# Designing a minibinder against Kitasatospora EspC

The site on the excreted virulence factor EspC (Type VII ESX diderm) from Kitasatospora poses a problem of mixed chemistry. Its helices and loops present a long hydrophobic surface interrupted by histidines and charged side chains, so a binder must cover nonpolar groups without stranding polar ones. All structures and effects on binding reported here come from computation, not experiment.

Target sequence: MQDGYRVHPEALDRYAAQLEQASERVLQIMSSLGSIEIPSNAFGLLPDAHGLYTSYQEHHDADLQNCSDLSQLLMDTAEGLSGTAEGYRNIDFDVVRTMEVIPA

Starting binder, 69 residues: MRERLARILKRPIEIRLELLDIAEAAPPRFRKRGPDDDDEDDEKRLEQMASRIRRGIRKFEAILARLRG

Computed backbone of the complex, before any changes:
Amino acid sequence: MQDGYRVHPEALDRYAAQLEQASERVLQIMSSLGSIEIPSNAFGLLPDAHGLYTSYQEHHDADLQNCSDLSQLLMDTAEGLSGTAEGYRNIDFDVVRTMEVIPA
Amino acid sequence: MRERLARILKRPIEIRLELLDIAEAAPPRFRKRGPDDDDEDDEKRLEQMASRIRRGIRKFEAILARLRG
Repeated sequence: MQDGYRVHPEALDRYAAQLEQASERVLQIMSSLGSIEIPSNAFGLLPDAHGLYTSYQEHHDADLQNCSDLSQLLMDTAEGLSGTAEGYRNIDFDVVRTMEVIPA
Repeated sequence: MRERLARILKRPIEIRLELLDIAEAAPPRFRKRGPDDDDEDDEKRLEQMASRIRRGIRKFEAILARLRG
């Protein structure tokens, strides 16, 4: 029971949709990053070219993991908001129907 | 270094700047996971993700600067 405030399930749904769109955008970013490849000899003009390539790959892989983690966090939050909105709708409908069925 | 490699390295930087925007605009505002979930952990995760993304941008920019001379 929610005392002292009003909940607008439609606002929760709109925010959830925004988070889902952001999650899809992150997955597009992840796909774009994953398609970027450099040859292993790309840094051959620099000192420690092999070390630079290894460092690039480690940071690249870490950023792909960050995309996966962020996409999941955004989707989990969106699903939580949608579930909360649905819960409020279901409770309100059940209360209204029960009161309507009982006439004096 | 060659302009081709510089262009290739700028692409991950541009993409990561967009990712940083999304991470910074996505605060966890609602607590829906119950009392055993810690919203402070979610905020710390988002900050750690943003910090890692910034570090990656700086790393790639440093590599790009070395390629230019």

The starting binder has two helices joined by a loop. Each trial makes swaps in the parent, the best design so far, and is compared with it. Target residues are labelled as such; all others belong to the binder.

1. G56N/F60H changes the second helix, where G56 grazes target H59 and F60 rests against target Y56 and H59. The predicted consequence is preserved binding, and the parent stays. Both new side chains hydrogen-bond to target D63, and N56 also bonds to the backbone of target H59. These bonds may only repay the cost of shedding water from polar groups.

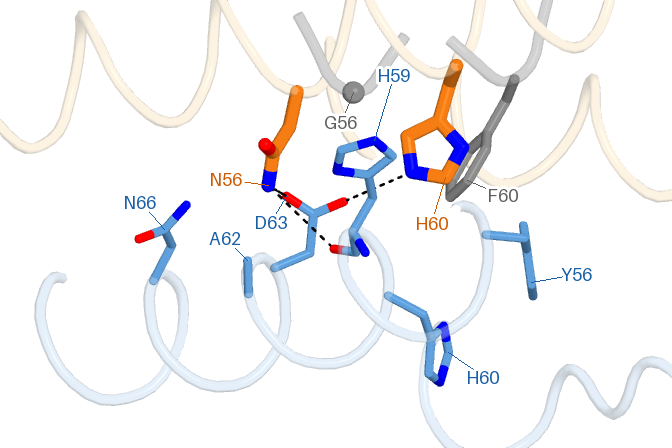
G56N/F60H near target Y56, H59 and D63, with old side chains gray, new ones orange and target residues blue. In every panel, a dashed line is a polar contact in that particular model; some don't hold up in repeat predictions, and the text doesn't count them.

2. P12E/K59Y replaces a first-helix proline touching target I36 and a second-helix lysine touching target H59. The variant is predicted to perform far better than the parent, and replaces it. E12 keeps the old contact and hydrogen-bonds to target Y56 and H60. Y59 lies along target S55, Y56 and H59 and bonds to the target backbone. Removing proline may also steady the helix, but this trial cannot apportion credit.

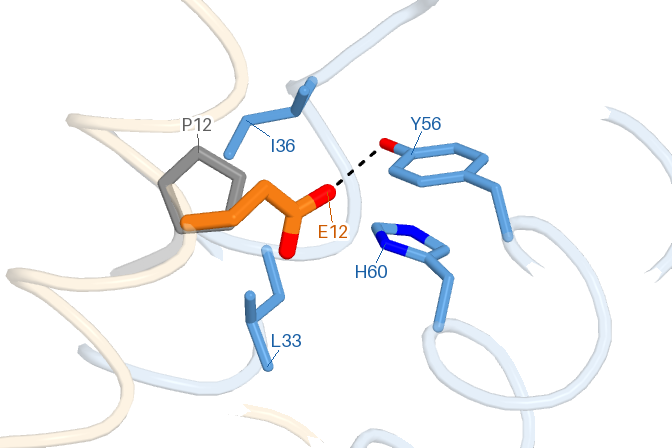
P12E with target L33, I36, Y56 and H60.

3. I15V/F60L shrinks I15, which meets target S32 and L33 from the first helix, and F60, which meets target Y56 and H59. The model gives essentially unaltered binding, so neither swap is kept. V15 contacts target I29 and L33, while L60 retains only target Y56. Smaller hydrophobic side chains appear adequate here.

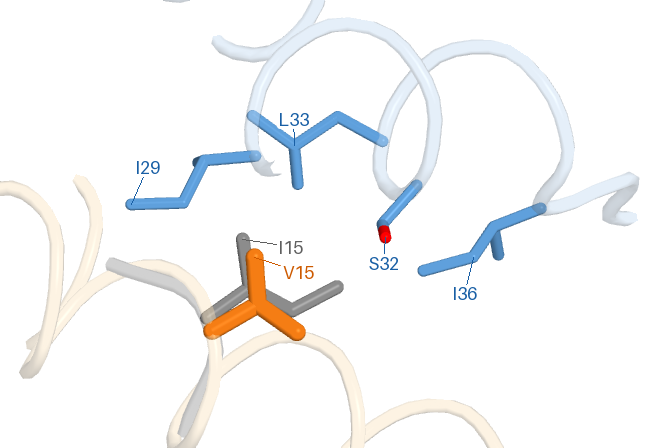
I15V with target I29, S32, L33 and I36.

4. I22L alters a first-helix residue lying against target R25 and V26. Predicted affinity is maintained, and the parent stands. Leucine touches the same partners, suggesting that the branch point of the side chain matters little.

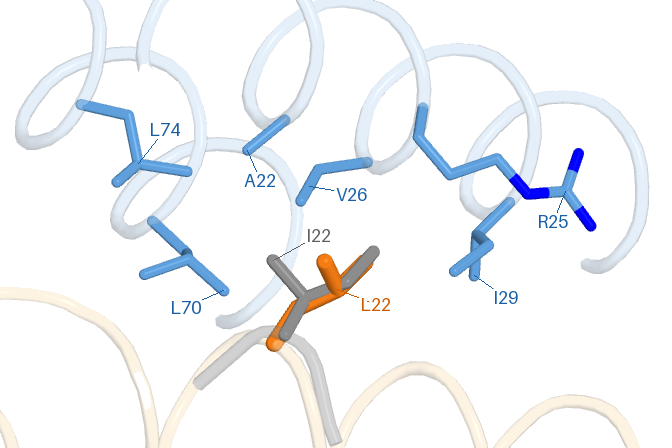
I22L with target A22, R25, V26 and I29.

5. E18R/R33A changes first-helix E18, which forms a salt bridge with target R25 and touches target I29, and loop residue R33, which has no lasting target contact. The swaps are expected to leave a weaker binder and are dropped. R18 loses the bridge and only skims target I29; A33 makes no steady contact. The charge reversal is a possible cause, but neither swap is isolated here.

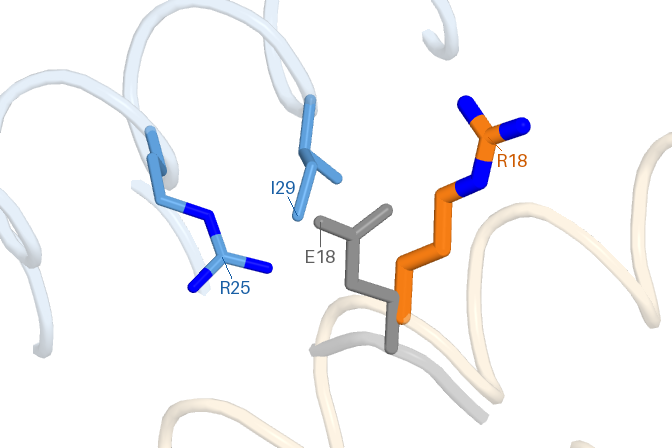
E18R with target R25 and I29.

6. I15M/R45L replaces I15, next to target S32 and L33, and second-helix R45, which brushes target D69 and L73. The computed result is preserved binding, leaving the parent in place. M15 extends to target I36, while L45 only grazes target L73. The extra reach at position 15 brings no evident benefit in this combination.

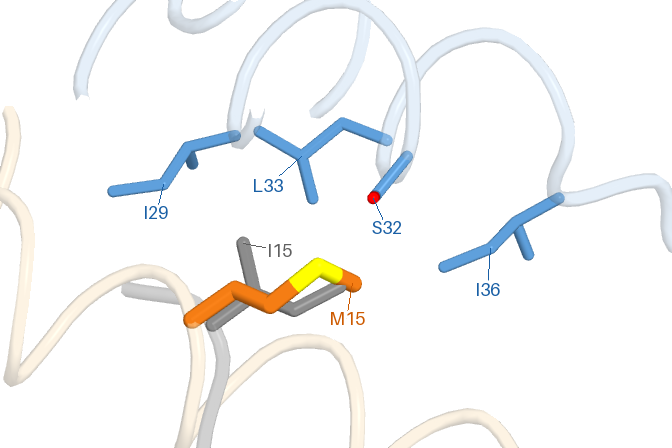
I15M with target I29, S32, L33 and I36.

7. E18W puts a large aromatic ring in place of the glutamate that pairs with target R25 and touches target I29. The variant is predicted to perform far worse than the parent and is discarded. W18 makes no salt bridge and scarcely reaches target I29. The rigid ring may suit this spot poorly, though the contacts alone do not explain so large a loss.

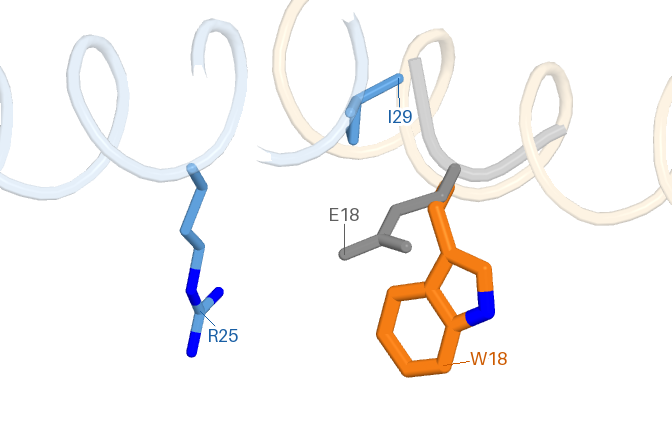
E18W with target R25 and I29.

8. L46F enlarges a second-helix residue that contacts target L73. It produces tighter predicted binding, and the variant becomes the parent. F46 spreads across target L70, L73, L74 and T77, and A23 now meets target L70 too. The ring probably fills hydrophobic space that leucine leaves open.

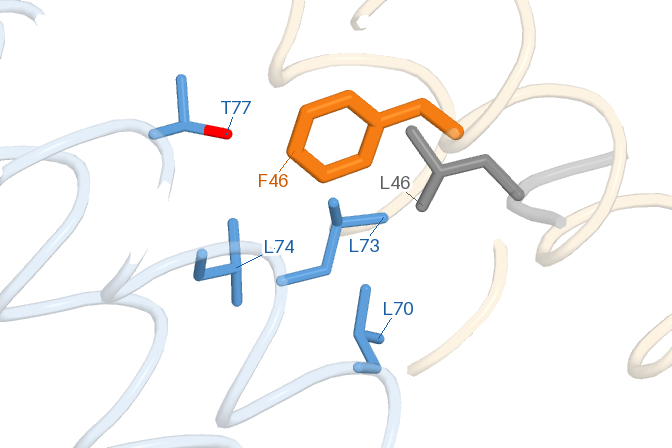
L46F with target L70, L73, L74 and T77.

9. M1S/I15L/K32L/Y59K spans the binder. Terminal M1 grazes target P39 and A42, I15 contacts target L33, and loop residue K32 brushes target Y88. Y59 lies along target S55, Y56 and H59, hydrogen-bonding to S55 and the backbone of Y56. Predicted affinity increases, and all four swaps are carried forward. L15 covers target I29, S32 and L33, and L32 reaches target L81, while S1 has no steady contact and K59 keeps only target H59. Added hydrophobic coverage is a plausible reason, but no single swap can be credited.

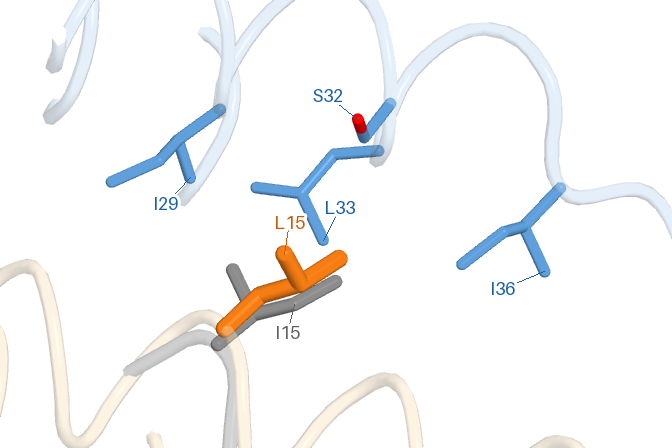
I15L with target I29, S32, L33 and I36.

10. K59Y returns tyrosine to a position where lysine touches only target H59. The result is expected to be an equally good binder, so K59 stays. Y59 recovers its hydrogen bonds and its contacts with target S55 and Y56, to no net advantage. This points to P12E as the likelier source of the gain in trial 2, although the surrounding sequence has since changed.

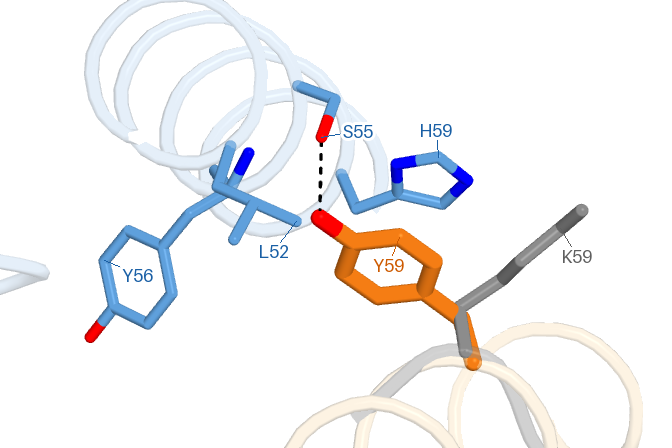
K59Y with target L52, S55, Y56 and H59.

11. E12D/R16V shortens E12, which touches target I36 and hydrogen-bonds to target Y56 and H60, and removes the first-helix salt bridge from R16 to target D63. The modelled consequence is preserved binding, and the parent remains. D12 bonds to target Y56 and H59 but sits near the like charge of target D63. V16 contacts target L33 and D63. New packing may offset the poorer charge pairing.

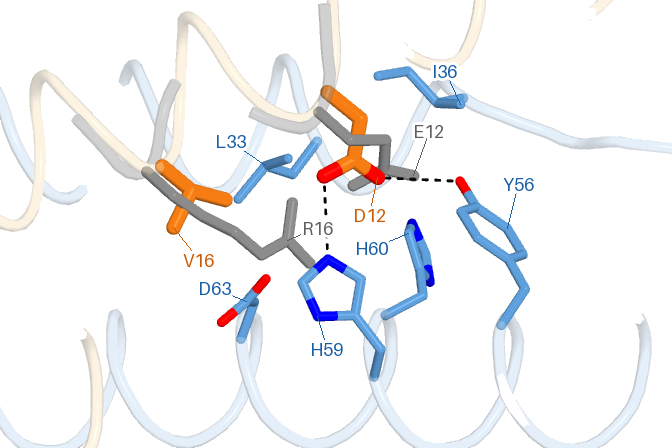
E12D/R16V with target L33, I36, Y56, H59, H60 and D63.

12. E18R, now alone, replaces the glutamate that bridges to target R25 and touches target I29. The variant is predicted to perform on par with the parent and is not kept. R18 again loses the bridge and only skims target I29, so the bridge looks dispensable in this parent. The loss in trial 5 may reflect R33A or the earlier background, and the loss with tryptophan may reflect its bulk more than the missing charge.

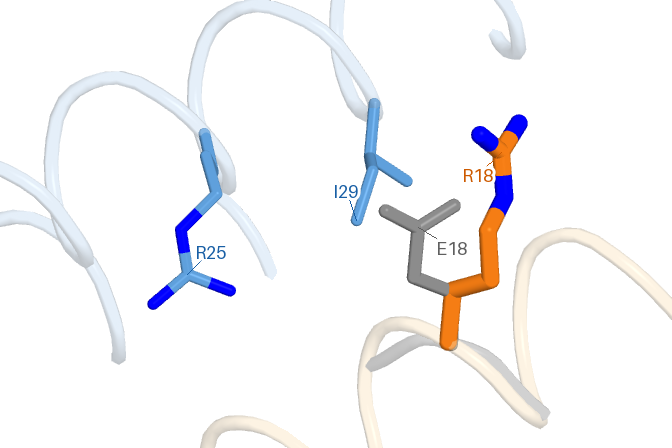
E18R with target R25 and I29.

13. R33L changes a loop arginine with no stable target contact. Computed binding is essentially unaltered, and R33 stays. L33 reaches target Y88, but this contact is perhaps too peripheral to matter.

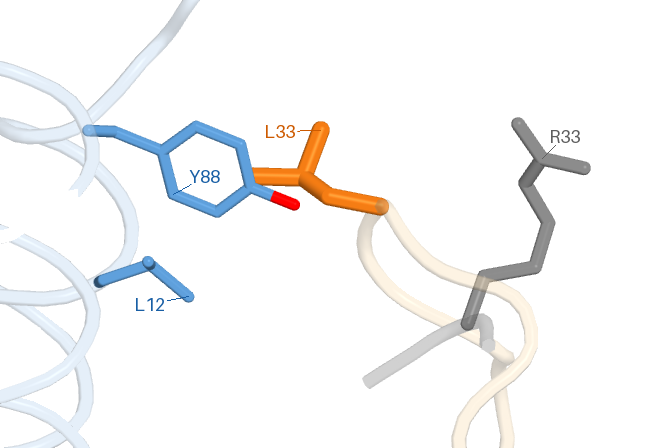
R33L with target L12 and Y88, the old binder laid onto the new pose.

14. I22L is tried in the current parent, where I22 still meets target R25 and V26. Predicted affinity is maintained, and the swap is set aside. L22 adds target A22, while R52 loses its hydrogen bond to target N66. As in trial 4, the two isomers seem interchangeable.

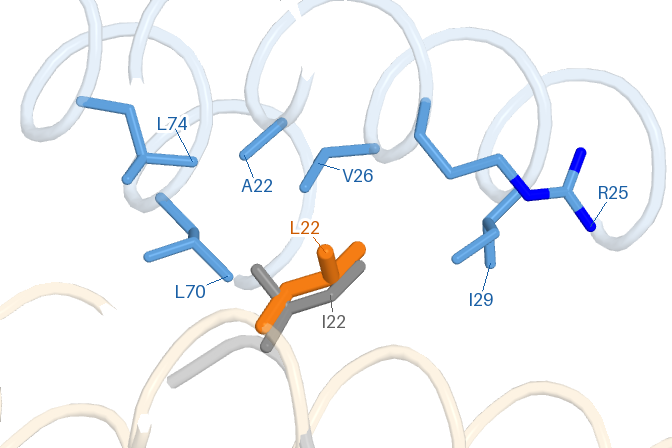
I22L with target A22, R25, V26 and I29.

15. D38E lengthens an acidic second-helix residue that has no steady partner on the target. It is expected to leave an equally good binder, so the parent holds. E38 also lacks a partner, which probably explains the absence of an effect.

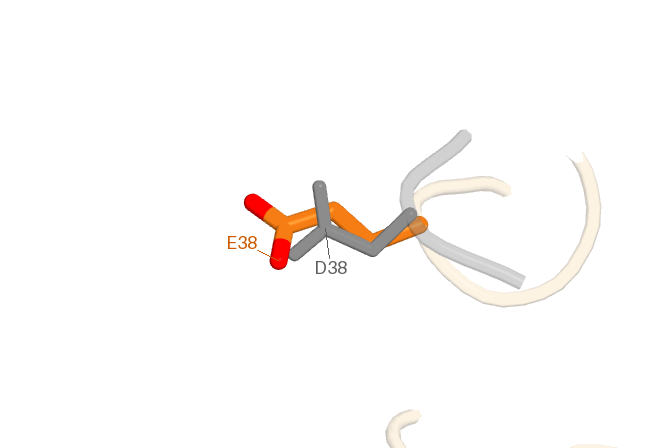
D38E, with no target residue close enough to be drawn.

16. I8M/A26M/F30Y/R45S alters both helices and the loop. I8 touches target I38, the A26 backbone hydrogen-bonds to target Y15, F30 meets target L12 and Y15, and R45 meets target L73. The predicted consequence is weakened binding, and the swaps are dropped. M8 and S45 keep the old partners. M26 reaches target L19 and L74 but loses the backbone bond, Y30 loses target L12, and L32 leaves target L81. A disturbed fit around the loop is plausible, though the swaps cannot be separated.

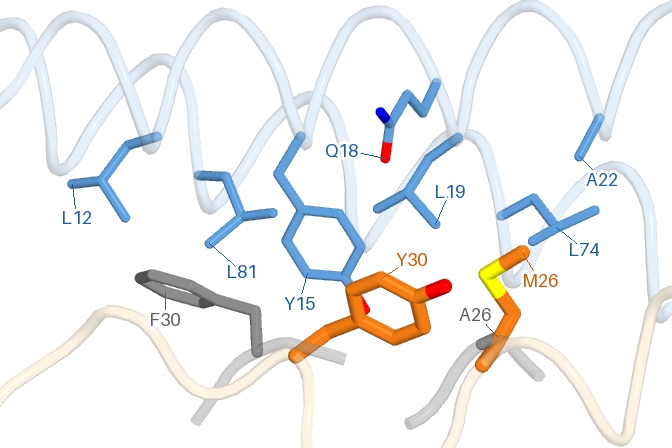
A26M/F30Y with target L12, Y15, L19, L74 and L81.

The best design comes from trial 9. It carries M1S/P12E/I15L/K32L/L46F, with position 59 back to lysine. It is predicted to bind far better than the starting design, and its modelled interface is confident.

Final binder: SRERLARILKREIELRLELLDIAEAAPPRFRLRGPDDDDEDDEKRFEQMASRIRRGIRKFEAILARLRG

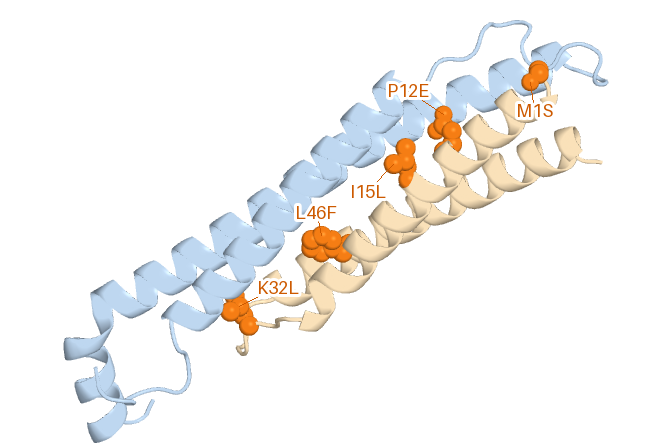
The final complex, target pale blue and binder pale orange, with side chains that differ from the start as orange spheres.

The predictions favor hydrophobic coverage along the site, with polar partners for the target's polar groups. The clearest single gain is phenylalanine at binder position 46, against target L70, L73, L74 and T77. At position 12 they favor an acidic side chain that hydrogen-bonds to target Y56 and a nearby histidine, although that swap is never tested alone. Positions 15 and 22 accept various aliphatic side chains against the target helix running from R25 to L33. The best design also uses L5, L19, F60 and I63 for nonpolar contact, and A26, F30 and L32 to meet target L12, Y15 and L81.

Glutamate is a sound choice at position 18, opposite target R25, while tryptophan is predicted to be strongly unfavorable there. Changing positions 26 and 30 together calls for caution. Extra contacts from positions 33, 56 and 59 bring no clear predicted gain, so a new hydrogen bond or contact is not by itself a reason to keep a swap.